User: This 88-residue minibinder covers a mix of aromatic, aliphatic and charged side chains on the helices, strands and loops of large ribosomal subunit protein uL23 from Planctomycetota.

Target: MLEPHYILRRPLLTEKSTQAMESANMYTFEVDRRASKRDIKAAVEKAFGVTVEKVNTQNRKGGSRRFRYGTVEAGEWKRATVRIAEGQKIDLF

Starting binder: SERAVRRSLRYVMRESRDPDTVGWEAMLIMKGVAERYRNDVDMALRLVRLIVRQVSRRFLGGSPEEVRRFLEEHPLMKKVLEEVEARQ

This is the structural model for those sequences.
């Protein structure tokens, strides 16, 4: 089993993803492009101690991102949306 | 173990160059350390502080003041560090 930090890259915190967390208990992450849905489920469950009920993925093309310390070029990314069991939460902050 | 932590940090910092992604990945490593050493508070503290200092050194610097400033900009890492410190 891969360690979560090899699979989970960062959470996506947009208005849409924030609403999905509150209304549907769904969390969105950028993940390693090579990660399968099974890998993502295991990584989220191990990292946060939750039960993942569903994983959806979408491949994304890379591009430059602006950050406080400068621009970083990103390669291909996979976006994952996970639903966790009712009554559980992931603390993204 | 300390060796495993250093290997994981090397991987994270080689794979991502942006401090927010590295900070988030480092937070995941810190959570793993906190769980693995839940019965050894001194080791957990030593390792989570090591992680914070190494990441801060990459982007700002390793002095105590630079580490403190880095943590203010990376609240998820700060939160995990504080949770481990509260175990004492």
């Amino acid at each position: 089993m891969l360690e979560p930090h090899y699979i989970l890259r960062r959470p996506l915190l947009t208005e849409k993803s924030t609403q999905a967390m509150e209304s549907a208990n769904m969390y969105t992450f950028e993940v390693d492009r090579r990660a399968s849905k099974r890998d993502i489920k295991a990584a989220v469950e191990k990292a946060f101690g939750v039960t993942v009920e569903k994983v959806n993925t979408q491949n994304r093309k890379g591009g430059s991102r602006r950050f406080r310390y400068g621009t970083v070029e990103a390669g291909e990314w996979k976006r994952a949306t996970v639903r966790i069991a009712e009554g559980q939460k992931i603390d993204l902050f | 173990s300390e060796r495993a932590v250093r290997r994981s940090l090397r991987y994270v910092m080689r794979e991502s160059r942006d401090p927010d992604t590295v900070g988030w990945e480092a937070m995941l490593i810190m959570k793993g350390v906190a769980e693995r050493y839940r019965n050894d508070v001194d080791m957990a503290l030593r390792l989570v502080r090591l992680i914070v200092r190494q990441v801060s050194r990459r982007f700002l610097g390793g002095s105590p003041e630079e580490v403190r400033r880095f943590l203010e900009e990376h609240p998820l890492m700060k939160k995990v560090l504080e949770e481990v410190e509260a175990r004492q």

How are substitutions in the binder judged?

Advisor: Each step is compared with the reference, the best design so far. All structures and binding outcomes here come from computation, not measurement.

User: Does changing aspartate 20 to glutamine, histidine 74 to valine and proline 75 to methionine impair binding? Asp20 forms a salt bridge with target Arg68, His74 grazes target Arg68 and Tyr69, and Pro75 has no steady contact.

Advisor: Yes, predicted binding is impaired. No reliable binding pose emerges. Losing the salt bridge may contribute, but the three effects cannot be separated.

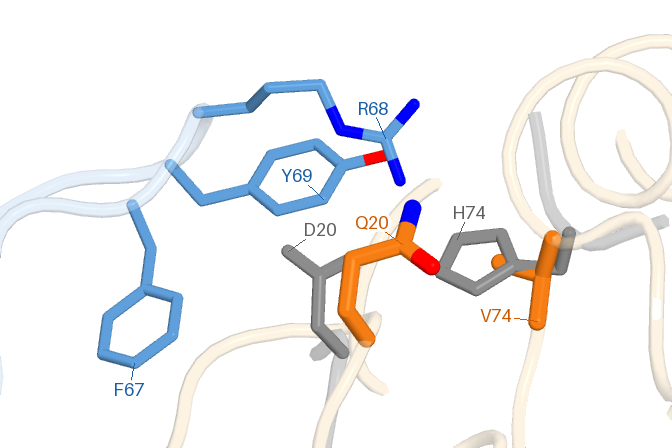
Aspartate 20 to glutamine and histidine 74 to valine are overlaid on the reference pose, old side chains gray, new ones orange, and target Phe67, Arg68 and Tyr69 blue. Throughout, dashed lines are the polar contacts of just the one model drawn; the description keeps to bonds found in a majority of the models.

User: Would tyrosine 11 to arginine, aspartate 18 to asparagine and leucine 28 to alanine strengthen the grip? On the target, Tyr11 touches Tyr6, Asp18 meets Phe67 and Val72, and Leu28 rests against His5, Leu8 and Phe48.

Advisor: No, the modelled grip weakens, and the binder's placement is uncertain. Alanine plausibly leaves a hydrophobic patch uncovered, though any of the three could be responsible.

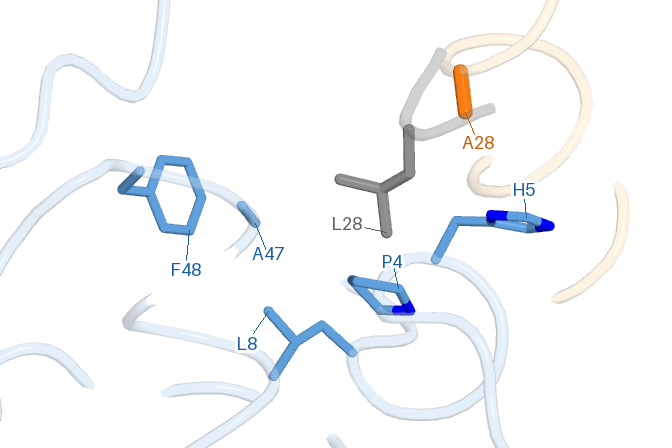
Leucine 28 to alanine appears beside target His5, Leu8 and Phe48.

User: Is leucine 76 to aspartate expected to enhance or reduce affinity? Leu76, in helix 5, lies against target Leu92 and Phe93.

Advisor: It is expected to reduce affinity, with no dependable pose. A short, charged side chain probably suits these oily neighbors poorly.

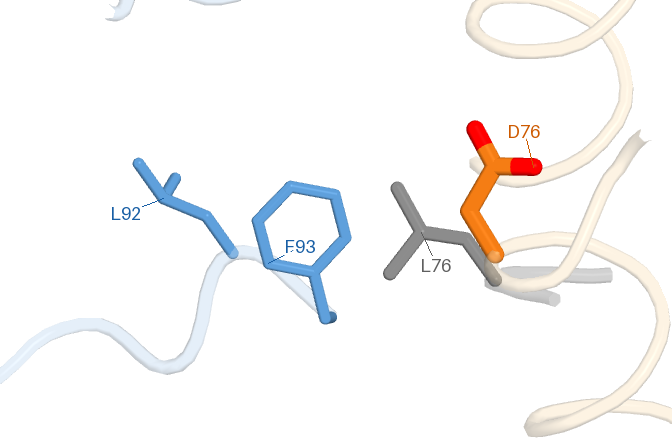
Leucine 76 to aspartate is shown with target Leu92 and Phe93.

User: Does glutamate 15 to lysine impair binding? This helix 1 residue has no steady target contact.

Advisor: No, predicted binding is left intact, and the reference stays. Lys15 approaches the similarly charged target Arg9, and binder Asp20 loses its bridge to target Arg68, apparently at little cost.

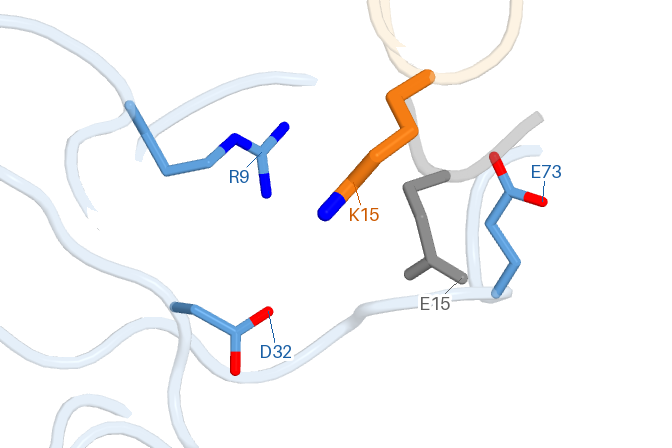
Glutamate 15 to lysine is drawn with target Arg9, Asp32 and Glu73.

User: Would glutamate 25 to aspartate tighten the grip? Glu25, in helix 2, leans on target His5 and Arg9.

Advisor: No, the predicted grip weakens, and the pose is unresolved. Aspartate keeps the charge but is one carbon shorter, suggesting that reach matters here.

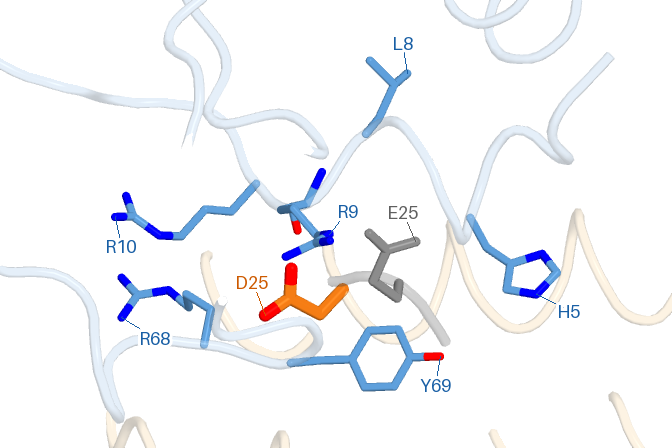
Glutamate 25 to aspartate appears near target His5, Leu8 and Arg9.

User: Is glutamate 73 to tryptophan likely to raise or lower affinity? From helix 4, Glu73 lies against target Arg68 in a salt bridge and hydrogen-bonds to target Tyr69.

Advisor: It is expected to lower affinity, and no convincing pose emerges. Tryptophan cannot replace the charge pairing, and its bulk may also interfere.

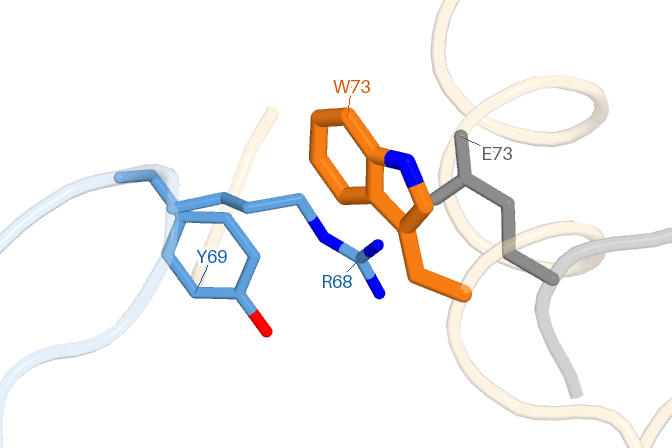
Glutamate 73 to tryptophan is shown beside target Arg68 and Tyr69.

User: Does tryptophan 24 to phenylalanine impair binding? Trp24, in helix 2, nestles among target Leu8, Arg9, Arg10, Pro11, Phe29 and Phe48.

Advisor: No, predicted binding improves greatly, and this becomes the reference. Phe24 keeps all those partners except Leu8. Binder Asp18 gains a salt bridge to target Arg10, while binder Asp20 loses its bridge and binder Arg14 nears the like-charged target Arg9. The smaller aromatic ring may fit better and let the binder settle differently.

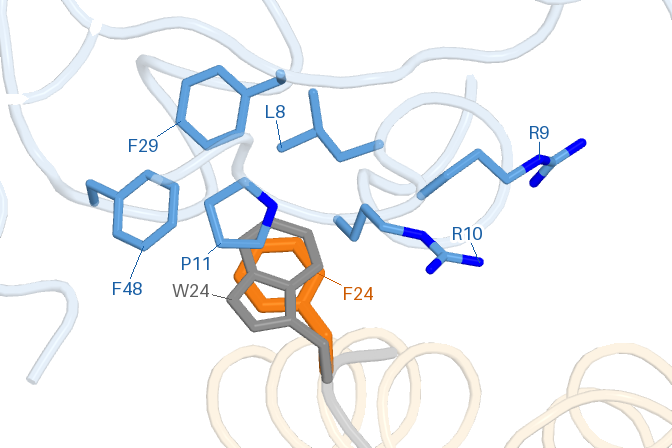
Tryptophan 24 to phenylalanine sits among target Leu8, Arg9, Arg10, Pro11, Phe29 and Phe48.

User: Would serine 8 to lysine, glutamate 25 to aspartate and leucine 76 to serine strengthen the hold? Ser8 hydrogen-bonds to target His5, Glu25 now forms a salt bridge with target Arg9, and Leu76 touches target Leu92.

Advisor: No, the computed hold is far weaker. Lys8 touches His5 without the hydrogen bond, Asp25 keeps the bridge and meets His5, and Ser76 only brushes target Phe93. The lost hydrogen bond and hydrophobic contact are plausible causes, but neither is isolated.

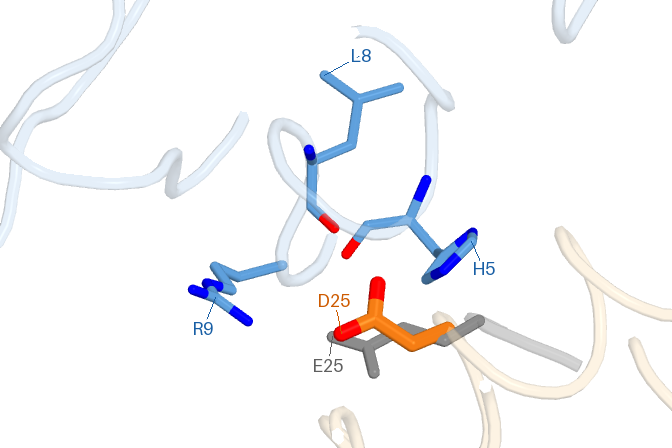
Glutamate 25 to aspartate is drawn with target His5, Leu8 and Arg9.

User: Should serine 16 to methionine, isoleucine 29 to tyrosine and lysine 79 to isoleucine enhance or reduce affinity? On the target, Ser16 grazes Tyr69, Ile29 touches His5, and Lys79 pairs with Asp91 and hydrogen-bonds to the Phe93 backbone.

Advisor: They are expected to reduce it sharply, leaving no trustworthy pose. Isoleucine cannot make lysine's polar links, and tyrosine might crowd His5, though their shares are unknown.

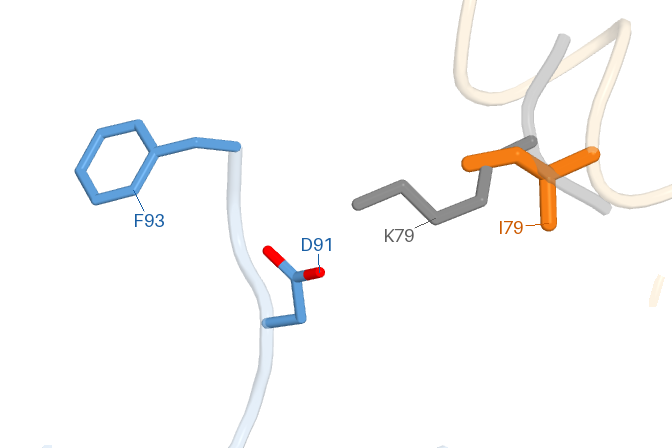
Lysine 79 to isoleucine appears with target Asp91 and Phe93.

User: Does methionine 43 to glutamate impair binding? Met43, in helix 3, makes no lasting target contact.

Advisor: No, modelled binding is about the same, so the reference stands. Glu43 also lacks a target partner, which probably explains this.

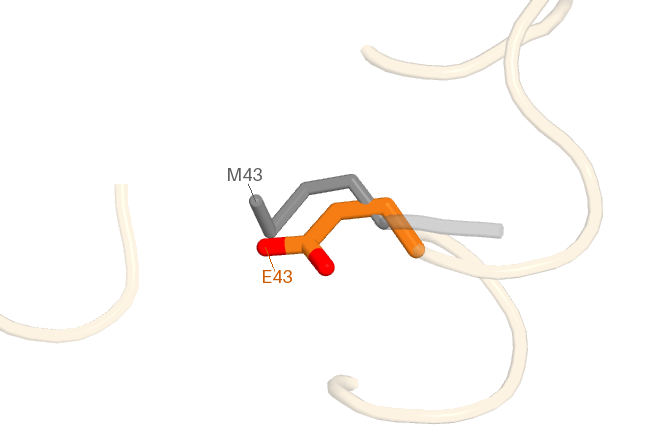
Methionine 43 to glutamate is shown with no target residue close enough to draw.

User: Would phenylalanine 24 to isoleucine strengthen the grip? The ring contacts target Arg9, Arg10, Pro11, Phe29 and Phe48.

Advisor: No, the predicted grip weakens greatly, with no settled pose. Hydrophobicity alone seems insufficient: a branched side chain lacks the flat face that a ring offers to proline and aromatic neighbors.

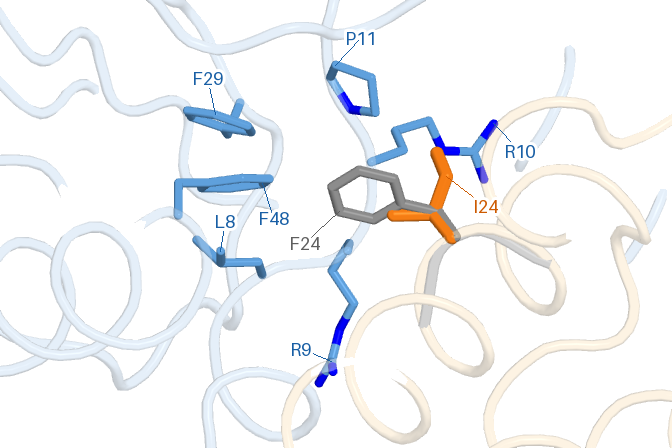
Phenylalanine 24 to isoleucine is overlaid on the reference pose near target Pro11, Phe29 and Phe48.

User: Are serine 8 to glutamine, phenylalanine 24 to arginine and glutamate 25 to tyrosine expected to raise or lower affinity? Ser8 hydrogen-bonds to target His5, Phe24 fills the site around target Pro11, and Glu25 pairs with target Arg9.

Advisor: They are expected to lower it greatly, and the binder cannot be placed reliably. A positive charge replacing the ring beside target Arg9 and Arg10 is one plausible cause, but the other substitutions may contribute.

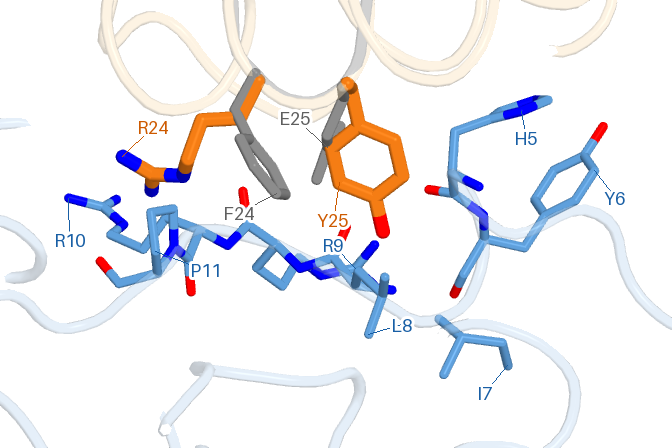
Phenylalanine 24 to arginine and glutamate 25 to tyrosine are overlaid on the reference pose near target His5, Arg9, Arg10 and Pro11.

User: Does leucine 60 to glutamate harm binding? Leu60, in helix 3, has no steady target partner.

Advisor: No, predicted binding stays roughly level, probably because Glu60 finds no partner either. The reference is unchanged.

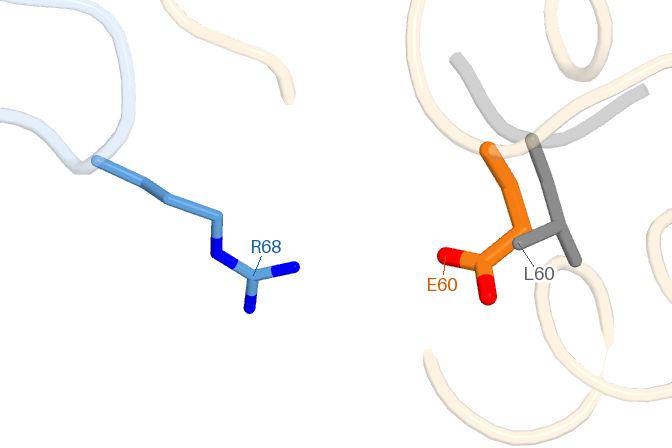
Leucine 60 to glutamate is drawn with target Arg68.

User: Would glutamate 25 to arginine, arginine 49 to leucine and glutamate 85 to lysine strengthen the grip? Only Glu25 steadily contacts the target, lying against Arg9 in a salt bridge.

Advisor: Yes, predicted binding strengthens, and all three enter the reference. Arg25 hydrogen-bonds to the backbone of target His5 and rests against Arg9 despite their like charges. Leu49 and Lys85 make no steady contact. Elsewhere, binder Val12 loses contact with His5, and binder Arg14 and Arg17 no longer sit near Arg9. The new bond and less repulsion from those arginines may outweigh the lost bridge, but no substitution can be credited alone.

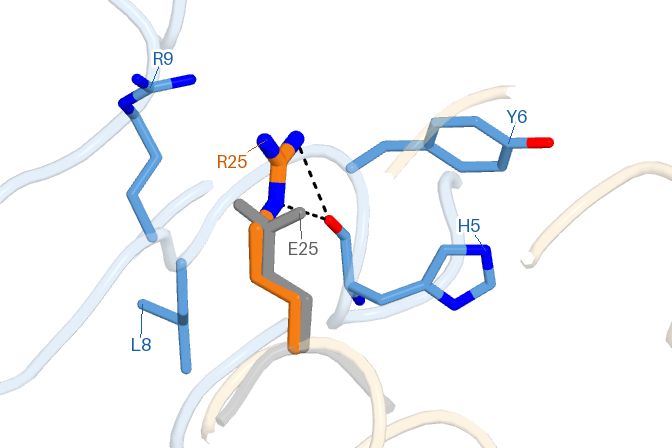
Glutamate 25 to arginine appears beside target His5, Tyr6, Leu8 and Arg9.

User: Should glutamate 15 to aspartate, phenylalanine 24 to serine and leucine 28 to phenylalanine enhance or reduce affinity? On the target, Glu15 skims Arg9, Phe24 occupies the Pro11 site, and Leu28 now touches Pro4, His5 and Leu8.

Advisor: A large reduction is expected, with no credible pose. Serine probably leaves the ring's site empty, and a bulkier residue at 28 may crowd its neighbors, though these effects are entangled.

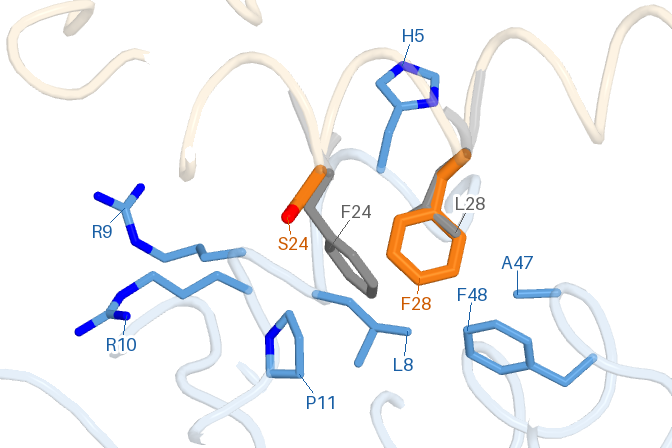
Leucine 28 to phenylalanine and phenylalanine 24 to serine are overlaid on the reference pose near target His5, Leu8, Pro11 and Phe48.

User: Does arginine 36 to glutamate impair binding? Arg36 is in helix 2, without steady target contact.

Advisor: No, computed binding is left intact, and the reference stays. Glu36 does not engage the target either, which is presumably why the charge reversal matters little.

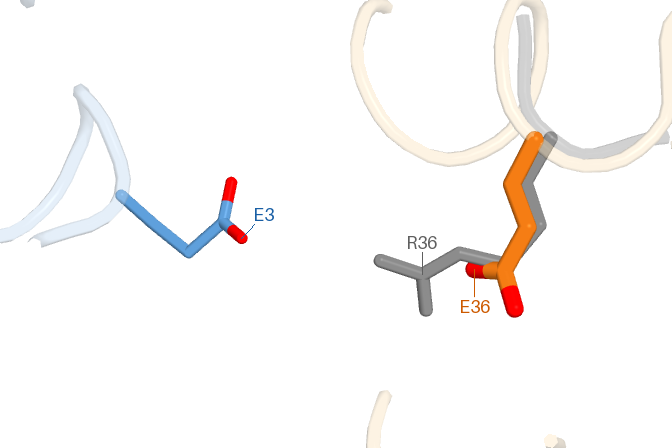
Arginine 36 to glutamate is shown with target Glu3.

User: Which design comes out best overall?

Advisor: The one carrying tryptophan 24 to phenylalanine, glutamate 25 to arginine, arginine 49 to leucine and glutamate 85 to lysine. It is predicted to bind far better than the start, with a confidently modelled interface.

Final binder: SERAVRRSLRYVMRESRDPDTVGFRAMLIMKGVAERYRNDVDMALRLVLLIVRQVSRRFLGGSPEEVRRFLEEHPLMKKVLEEVKARQ

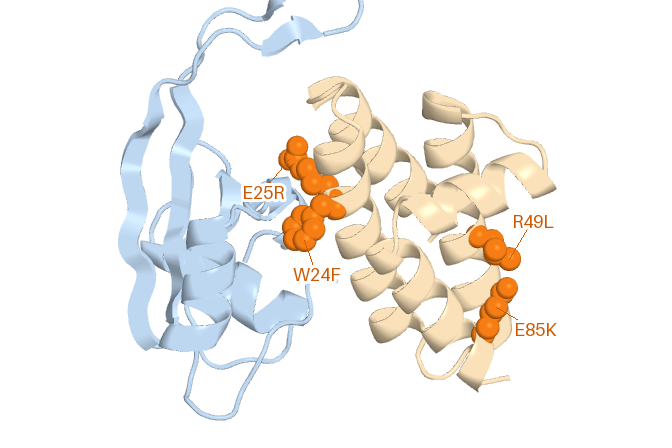
The final complex shows the target in pale blue, the binder in pale orange and the substituted side chains as orange spheres.

User: What does this target want from a binder?

Advisor: The predictions favor an interface centered on binder helix 2, with phenylalanine at 24 against target Arg9, Arg10, Pro11, Phe29 and Phe48. At 25 they appear to favor a long polar side chain that reaches target His5, although arginine's evidence comes from a combined step.

The best design also surrounds His5 with the binder's hydrogen-bonding Ser8 and aliphatic Leu28 and Ile29. At the target's C-terminal end, binder Leu76 supplies hydrophobic contact with Leu92 and Phe93, and binder Lys79 a positive partner for Asp91.

The predictions argue against isoleucine or a return to tryptophan at 24, aspartate at 25 or 76, and tryptophan at 73. Charge changes at binder positions 15, 36, 43 and 60, outside the steady contacts, make little predicted difference.